Scientist: An isoleucine on one of the target's helices has a cluster of binder side chains gathered around it, so that is my landmark. The target is a TetR-like C-terminal domain-containing protein from Mycobacteriaceae, possibly just one domain of it.

The target sequence is: MVDSVVAGAAHLADRTDTGTLYDDVTAWATDLFEYFLKPSGWTAVRITVDAVAGIATLDGIRARVTEPLIETSTAIFQRALRRGEISTEAASLDVAECLFGSVMMHVMNLAPASHHDAKLNAHQHVRPFIDIVLTGIGARIPGADPD

The starting design, a 75-residue minibinder, is: DAERLRREFRRIRRRVLRAVAASGGPNSPRMVRLLEAQFDKADRIPDPVIKFFYGLGLYSAARLHLRHVRRRRRR

Here is the predicted structure of the unmutated complex.
């Protein structure tokens, strides 16, 4: 069980180089959303919560689950910095934390009967959070209303 | 204590929207609209614990924006 949870999280790291910050973050958040809808992703959430609550034997497992997710977000922002889309990667960890928390709580609020449809429409579920976070750091949003 | 969590959610909403509206960044008006829409969605969540954590997520996004606005002004 732990090995499949760790392997699932590591797989997310391989899929997010689309050429723009917005599309990379969207792919990352979409993959995270789909991961949380799986039993293995839900187990990772439970381990993370228990480790924060001070169950020390789980802290090493938590790190192995969360580390690939943080590395992927860091890589996304480093690429965007190199492309000139942003002037600093200082917000990288904050963005990852905001999206991780938002996506997780959003999945927790979905009835199990809605999970199949949610998988088919994952982009629509994550887009509001992406728009908020990237707008907040001044990143370009394709098709954004200038208002 | 469900009522306490609902009160904290409303306090967070008010504080967040006021702070972002006052921040004066070029994206701040859009941030207010986006945050308000998500707070409205979160307000409809029946579970007060989940609602409160949604509010904390939106608060974190607002803080990230305010930090960004401050950084821009120093340049």
């Amino acid at each position: 069980m732990v090995d499949s949870v760790v392997a699932g999280a590591a797989h997310l790291a391989d899929r997010t180089d689309t050429g723009t910050l917005y599309d990379d973050v969207t792919a990352w958040a979409t993959d995270l959303f789909e991961y949380f809808l799986k039993p293995s992703g839900w187990t990772a959430v439970r381990i993370t919560v228990d480790a924060v609550a001070g169950i020390a034997t789980l802290d090493g497992i938590r790190a192995r689950v969360t580390e690939p997710l943080i590395e992927t977000s860091t890589a996304i922002f480093q690429r965007a910095l190199r492309r000139g889309e942003i002037s600093t990667e200082a917000a990288s960890l904050d963005v990852a934390e905001c999206l991780f928390g938002s996506v997780m709580m959003h999945v927790m609020n979905l009835a199990p009967a809605s999970h199949h449809d949610a998988k088919l429409n994952a982009h629509q579920h994550v887009r509001p959070f992406i728009d908020i976070v990237l707008t907040g750091i001044g990143a370009r949003i394709p098709g954004a209303d200038p208002d | 204590d469900a009522e306490r969590l609902r009160r904290e959610f409303r306090r967070i909403r008010r504080r967040v929207l006021r702070a972002v509206a006052a921040s004066g960044g070029p994206n701040s008006p859009r941030m207010v609209r986006l945050l308000e829409a998500q707070f409205d969605k979160a307000d409809r969540i029946p579970d007060p614990v989940i609602k409160f954590f949604y509010g904390l997520g939106l608060y974190s996004a607002a803080r990230l924006h305010l930090r960004h606005v401050r950084r821009r002004r120093r340049r």

How do they fit together?

Colleague: Every structure and binding effect here, however believable, is computed rather than measured. Your isoleucine is the target's Ile132, met by Met31, Leu34, Leu35 and Gln38 from the binder's second helix. The binder's third helix runs from the target's Met105 and Phe129 toward its Asp94, Val95 and Ile137.

Scientist: Assume the first candidate changes the binder's Gly57 to Ala. Is binding predicted to drop?

Colleague: No, it's predicted to rise. Gly57, in the third helix, has no steady contact with the target, while alanine's methyl group just reaches the target's Ser102 and Met105. Elsewhere, the binder's Gln38 gains contact with the target's Pro128, and its Leu64 with Cys98. Alanine favors a helix more than glycine does, so it may steady this one while filling a small gap. This becomes the best design so far.

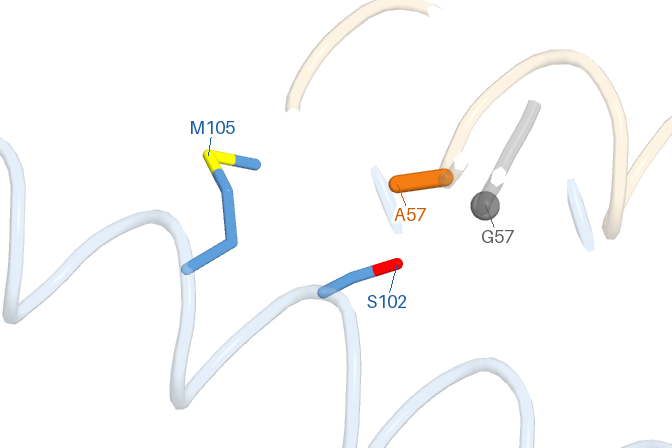
Gly57 to Ala beside the target's Ser102 and Met105, with the old side chain in gray, the new one in orange and target residues in blue. Each close-up shows one of several predicted models, with close polar atoms joined by dashes; the discussion ignores those that don't recur across predictions.

Scientist: Would the binder bind better or worse after Gln38 to Pro?

Colleague: Worse, according to the prediction. Gln38 lies against the target's Pro128 and Ile132, whereas proline only grazes Ile132. Proline has little reach and lacks the backbone NH that a helix uses for hydrogen bonding, so it probably both withdraws from the target and strains the second helix. Gln38 stays.

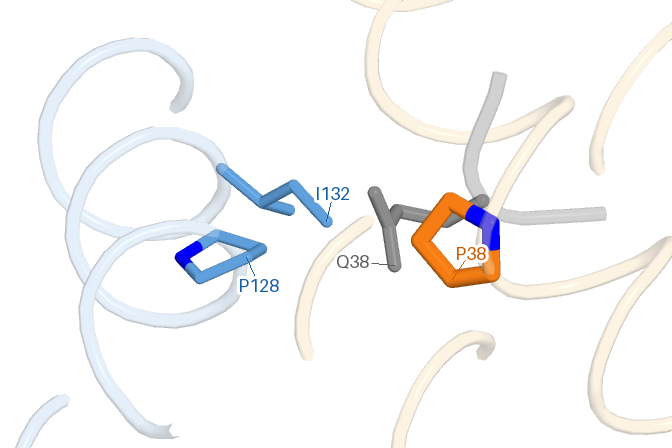
Gln38 to Pro, with the target's Pro128 and Ile132.

Scientist: Describe how a candidate with Arg30 to Tyr binds compared with the best design so far.

Colleague: It is predicted to bind more weakly, so it is set aside. Either side chain at this second-helix position rests on the target's Thr135, but with tyrosine the binder's Tyr54 loses its hold on the target's Met105. That might reflect a small shift in the pose. The mutation also removes a positive charge near the target's acidic tail, though the local contacts don't establish a cause.

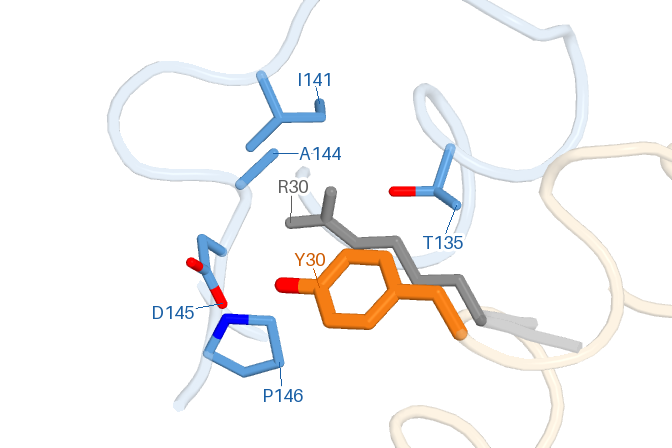
Arg30 to Tyr, with the target's Thr135, Ile141, Ala144, Asp145 and Pro146.

Scientist: Estimate whether Leu64 to Arg improves, impairs or maintains binding.

Colleague: It likely impairs it, by a large predicted margin. Leu64, in the third helix, nestles among the target's Asp94, Val95, Cys98 and Ile137. With arginine the complex has no reliable predicted arrangement, so there are no new contacts to describe. Asp94 might look like an inviting partner, but the rest of that patch is nonpolar, and burying a long, charged side chain there is probably costly. Leucine is retained.

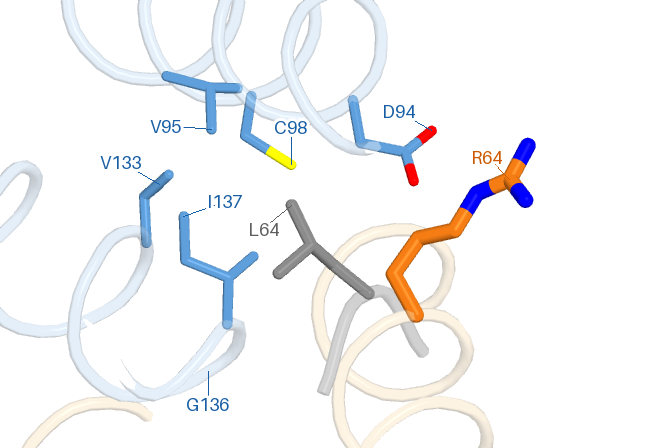
Leu64 to Arg, with the target's Asp94, Val95, Cys98, Val133, Gly136 and Ile137.

Scientist: Could you tell me whether Lys41 to Tyr is likely to hurt the interaction?

Colleague: No, it is predicted to help. Lys41, on the second helix, makes no lasting contact with the target. Tyrosine leans on the target's His106 and forms a hydrogen bond with its Asn109. A broad ring carrying a hydroxyl can offer both packing surface and a polar partner, which seems to suit this pair of residues. Tyr41 joins Ala57 in the best design so far.

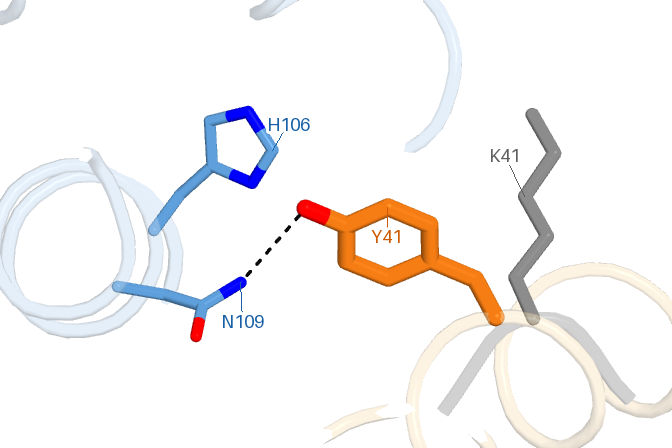
Lys41 to Tyr, with the target's His106 and Asn109.

Scientist: Is Arg67 to Ala bad news for binding?

Colleague: Neither good nor bad, as modelled. Arg67, in the third helix, forms a salt bridge with the target's Asp94, and alanine leaves no steady contact in its place. Salt bridges open to water often contribute little, because water serves the separated charges almost as well, and that may be the case here. With no gain from the mutation, Arg67 remains.

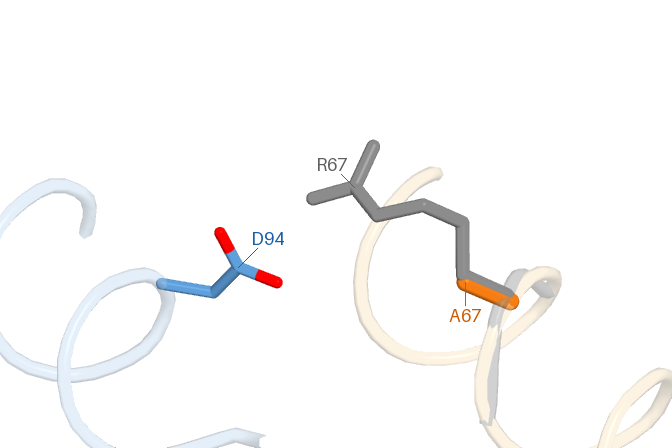
Arg67 to Ala, with the target's Asp94.

Scientist: Assume Arg30 to Tyr is introduced again, now with Tyr41 present. Is binding predicted to drop?

Colleague: Yes, it's predicted to drop sharply. In this design Arg30 touches the target's Thr135 and donates a hydrogen bond to the backbone of its Asp145. Tyrosine keeps Thr135 and adds Ala144, but loses that bond. Since it fares worse in both backgrounds, I infer that a flexible, positive side chain suits the region by the acidic tail better than a ring. The lost bond can't explain both results, because it isn't evident in the earlier comparison. We keep arginine.

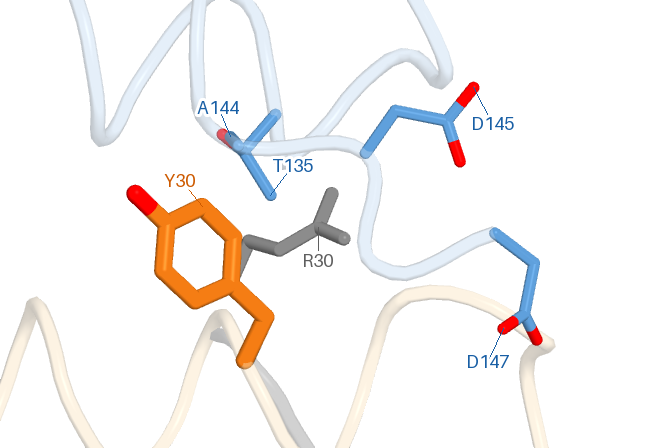
Arg30 to Tyr, with the target's Thr135, Ala144, Asp145 and Asp147.

Scientist: Would binding be better or worse after Met31 to Trp?

Colleague: Much worse, the prediction says. Met31 lies across the target's Ile132, Thr135 and Gly136, and the tryptophan candidate doesn't settle into any trustworthy pose. Methionine is slender and can bend to follow a surface. Tryptophan's rigid double ring probably needs more room than there is between these helices. The candidate is dropped.

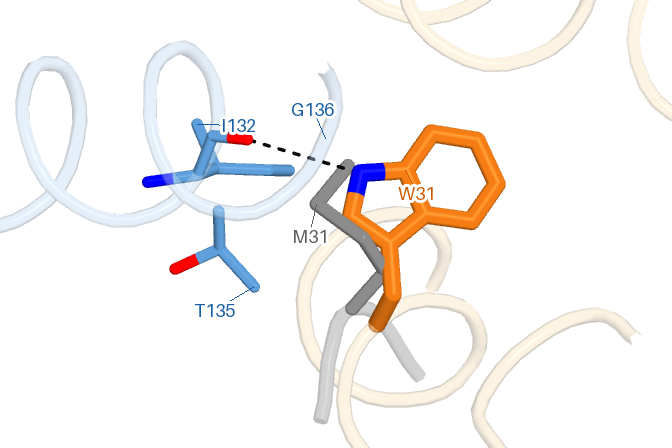
Met31 to Trp, with the target's Ile132, Thr135 and Gly136.

Scientist: How does the Gln38 to Lys candidate compare with the best design so far?

Colleague: It is predicted to bind more tightly. Lysine keeps glutamine's contacts with the target's Pro128 and Ile132 and also reaches Phe129. These are packing contacts, with no salt bridge, so the benefit plausibly comes from lysine's long hydrocarbon stem covering nonpolar surface. Together with the proline result, that suggests this position needs reach and a backbone comfortable in a helix. Lys38 is carried forward.

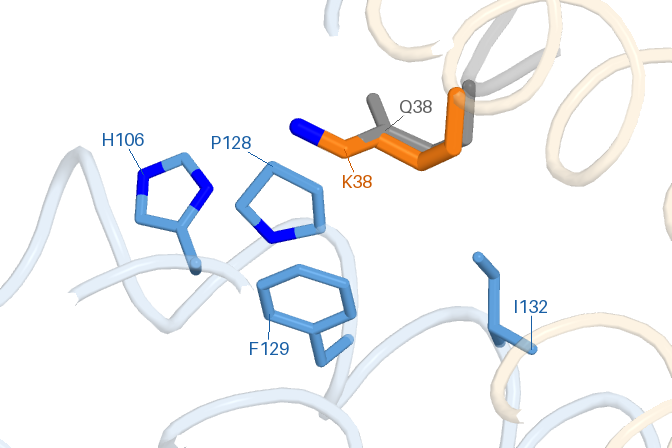
Gln38 to Lys, with the target's His106, Pro128, Phe129 and Ile132.

Scientist: What is your estimate for Met31 to Leu: does it improve, impair or maintain binding?

Colleague: It likely maintains it, going by the prediction. Leucine holds on to the target's Ile132 but gives up methionine's contacts with Thr135 and Gly136. Those appear dispensable, so a medium-sized hydrophobic side chain against Ile132 may be enough, provided it avoids the bulk of tryptophan. The best design so far still has Met31.

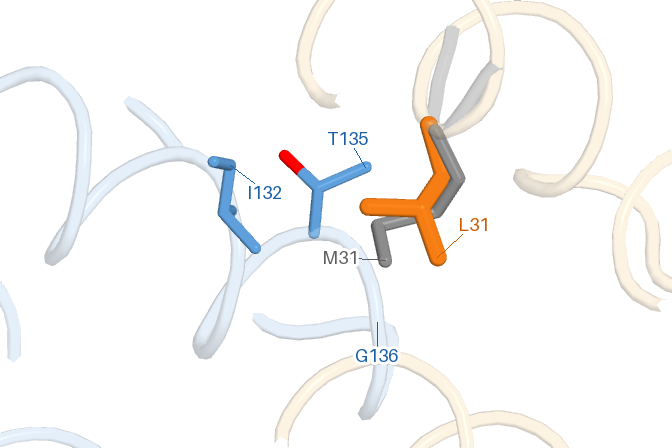
Met31 to Leu, with the target's Ile132, Thr135 and Gly136.

Scientist: Is Phe53 to Glu likely to hurt the interaction with the target?

Colleague: Yes, it is expected to hurt it badly. Phe53, in the third helix, presses on the target's Met105, and glutamate still touches that same residue. The partner is unchanged, so the likely difference is chemistry. An aromatic face sits well against methionine's sulfur and carbons, whereas a carboxylate would give up water and get no polar partner in return. Phe53 stays.

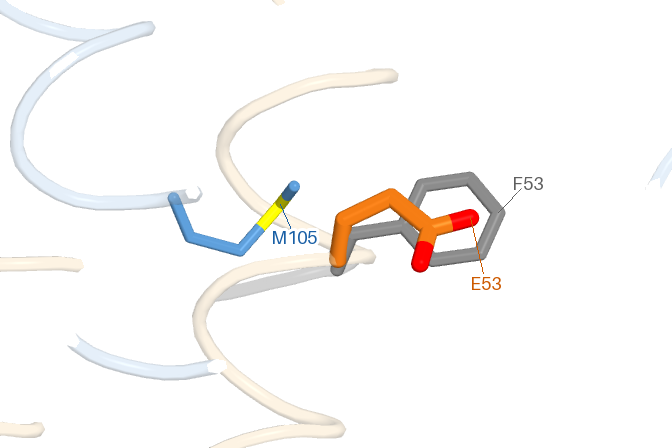
Phe53 to Glu, with the target's Met105.

Scientist: And is His68 to Phe bad news for the binder?

Colleague: Neither good nor bad; predicted binding is about the same. His68, farther along the third helix, lies on the target's Ile137 and hydrogen-bonds to its backbone. Phenylalanine cannot make that bond, but it keeps the packing and extends it to Gly138. The added surface may offset the lost bond, or the bond may matter little. Histidine is kept.

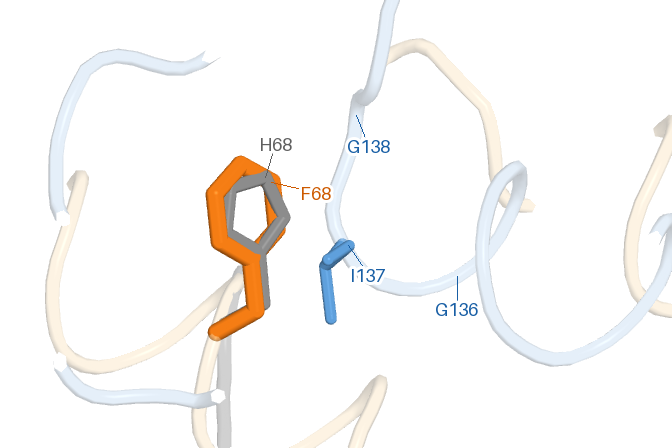
His68 to Phe, with the target's Gly136, Ile137 and Gly138.

Scientist: Suppose the next mutation is Ala19 to Leu. Is binding predicted to fall?

Colleague: No, it's predicted to stay level. Position 19 is in the binder's first helix, and neither alanine nor leucine there makes steady contact with the target. The extra hydrophobic surface apparently has nothing on the target to cover, and the mutation isn't adopted.

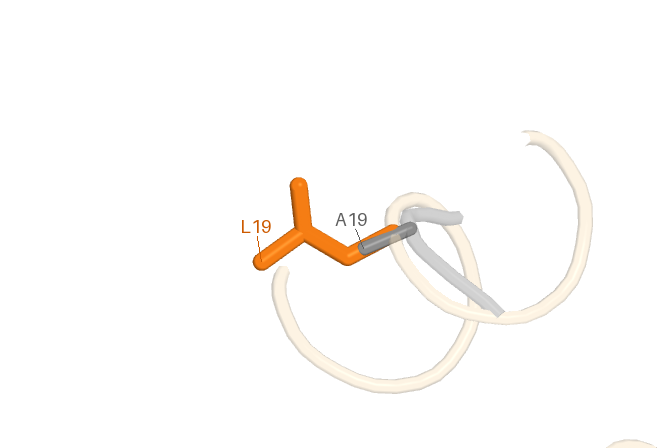
Ala19 to Leu, with no target residue near enough to be drawn.

Scientist: Would the binder do better or worse after Ser60 to Ala?

Colleague: Neither, its predicted binding is similar. Both small side chains only brush the target's Cys98 from the third helix, which suggests the serine hydroxyl adds little. The binder's Ile50 also slips off the target's Met108, without an evident penalty. Ser60 remains.

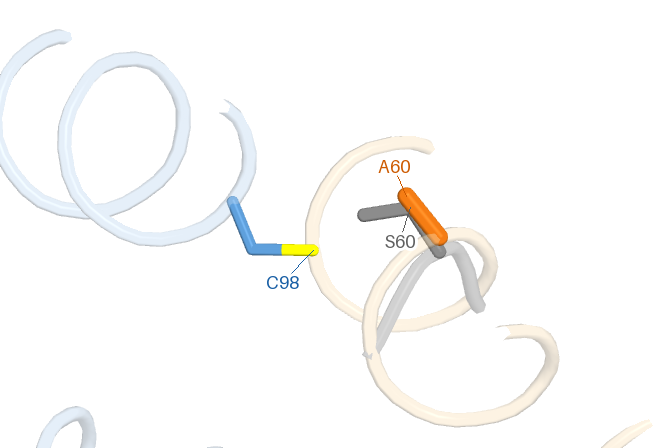
Ser60 to Ala, with the target's Cys98.

Scientist: Describe the Arg75 to Gln candidate against the best design so far.

Colleague: It is predicted to bind about as well. Arg75, the binder's last residue, makes only glancing contact with the target's Ser87, and glutamine makes none that persists. Again the binder's Ile50 loses the target's Met108. A chain end is often mobile, so such a light touch is probably worth little. Arg75 stays.

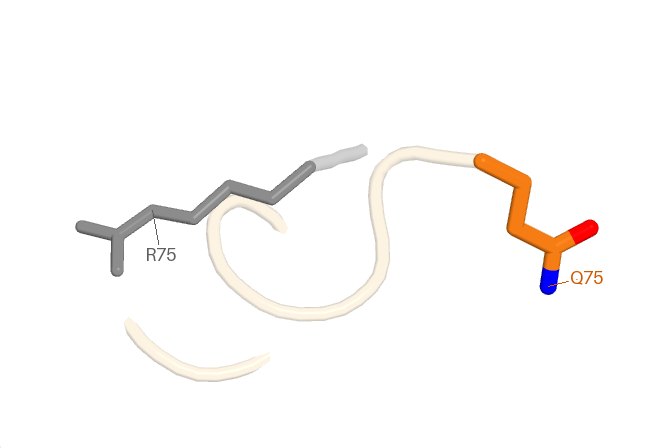
Arg75 to Gln, with the old binder laid onto the new pose and no target residue near enough to be drawn.

Scientist: Estimate whether Pro46 to Ala improves, impairs or maintains binding.

Colleague: The prediction is that it maintains it. Pro46, in the loop between the second and third helices, skims the target's Asn109, and alanine loses that contact. Neither the contact nor proline's stiffening of the loop seems essential, but there is no gain, so proline is retained.

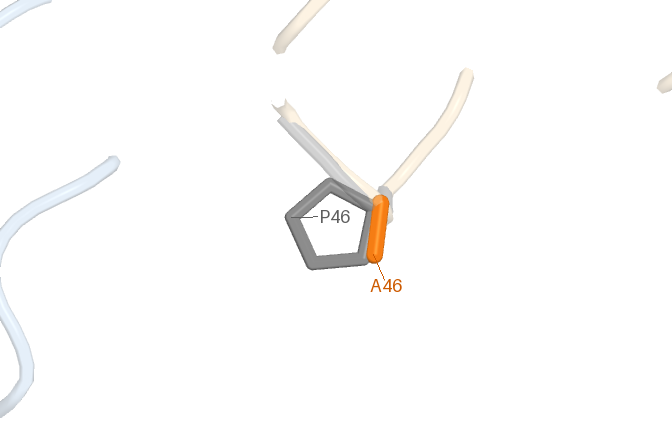
Pro46 to Ala, with the old binder laid onto the new pose and no target residue near enough to be drawn.

Scientist: Are Met31 to Leu, Ala61 to Ser and Arg72 to Glu, made together, likely to hurt the interaction?

Colleague: No, together they are predicted to help, and all three are kept. Leu31 again holds the target's Ile132 while releasing Thr135 and Gly136. In the third helix, Ala61 lightly touches the target's Cys98, Ile132 and Val133, and serine does likewise while also grazing Ser102. Neither arginine nor glutamate at position 72 has a steady target contact. Elsewhere, the binder's Leu64 picks up the target's Val133, and its Arg71 meets Ala90, so the helix may seat more closely. No single mutation can take the credit: Leu31 alone makes no clear difference, and the other two appear only in this combination.

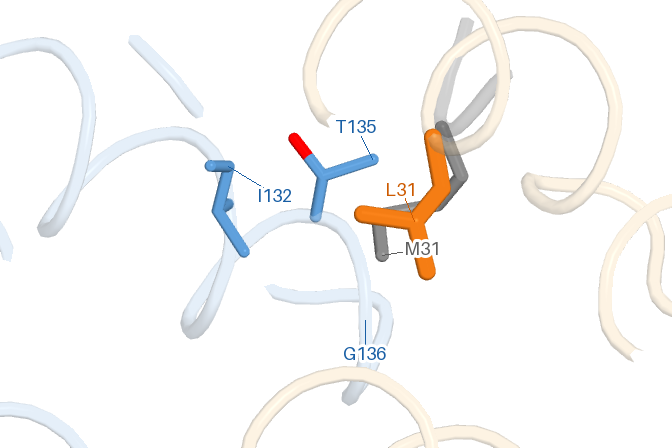
Met31 to Leu, one of this candidate's mutations, with the target's Ile132, Thr135 and Gly136.

Scientist: Which design comes out best overall?

Colleague: That last candidate, which carries Leu31, Lys38, Tyr41, Ala57, Ser61 and Glu72. It is predicted to bind far better than the starting design, with a confidently modelled interface.

Its sequence is: DAERLRREFRRIRRRVLRAVAASGGPNSPRLVRLLEAKFDYADRIPDPVIKFFYGLALYSSARLHLRHVRRERRR

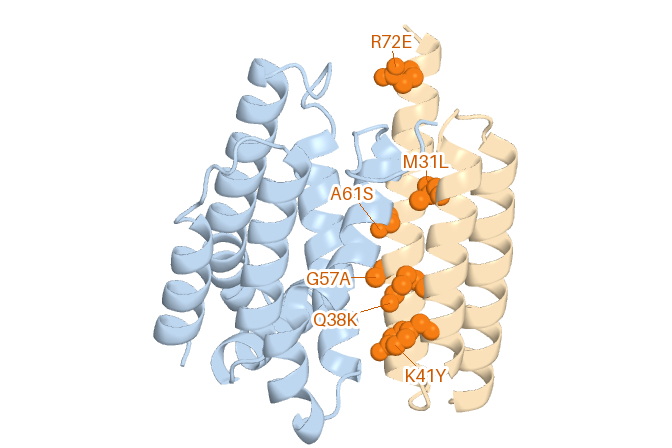
The whole final complex, with the target in pale blue, the binder in pale orange and side chains that differ from the start as orange spheres.

Scientist: So what does this target want from a binder?

Colleague: The predictions favor well-fitted nonpolar packing from the second and third helices. On the binder, that means Leu64 in the patch around the target's Val95, Cys98 and Ile137, aromatic Phe53 on Met105, and methionine or leucine at position 31 on Ile132, flanked by Leu34 and Leu35. They also favor a long side chain such as Lys38 across the target's Pro128 and Phe129, Tyr41 against its His106 and Asn109, alanine over glycine at 57, and arginine over tyrosine at 30.

Binder positions 19, 46, 60, 67, 68 and 75 tolerate the substitutions tried, even where a salt bridge or hydrogen bond is lost. What the predictions advise against is charge in place of Phe53 or Leu64, a bulky ring at 31, and proline within the helix at 38.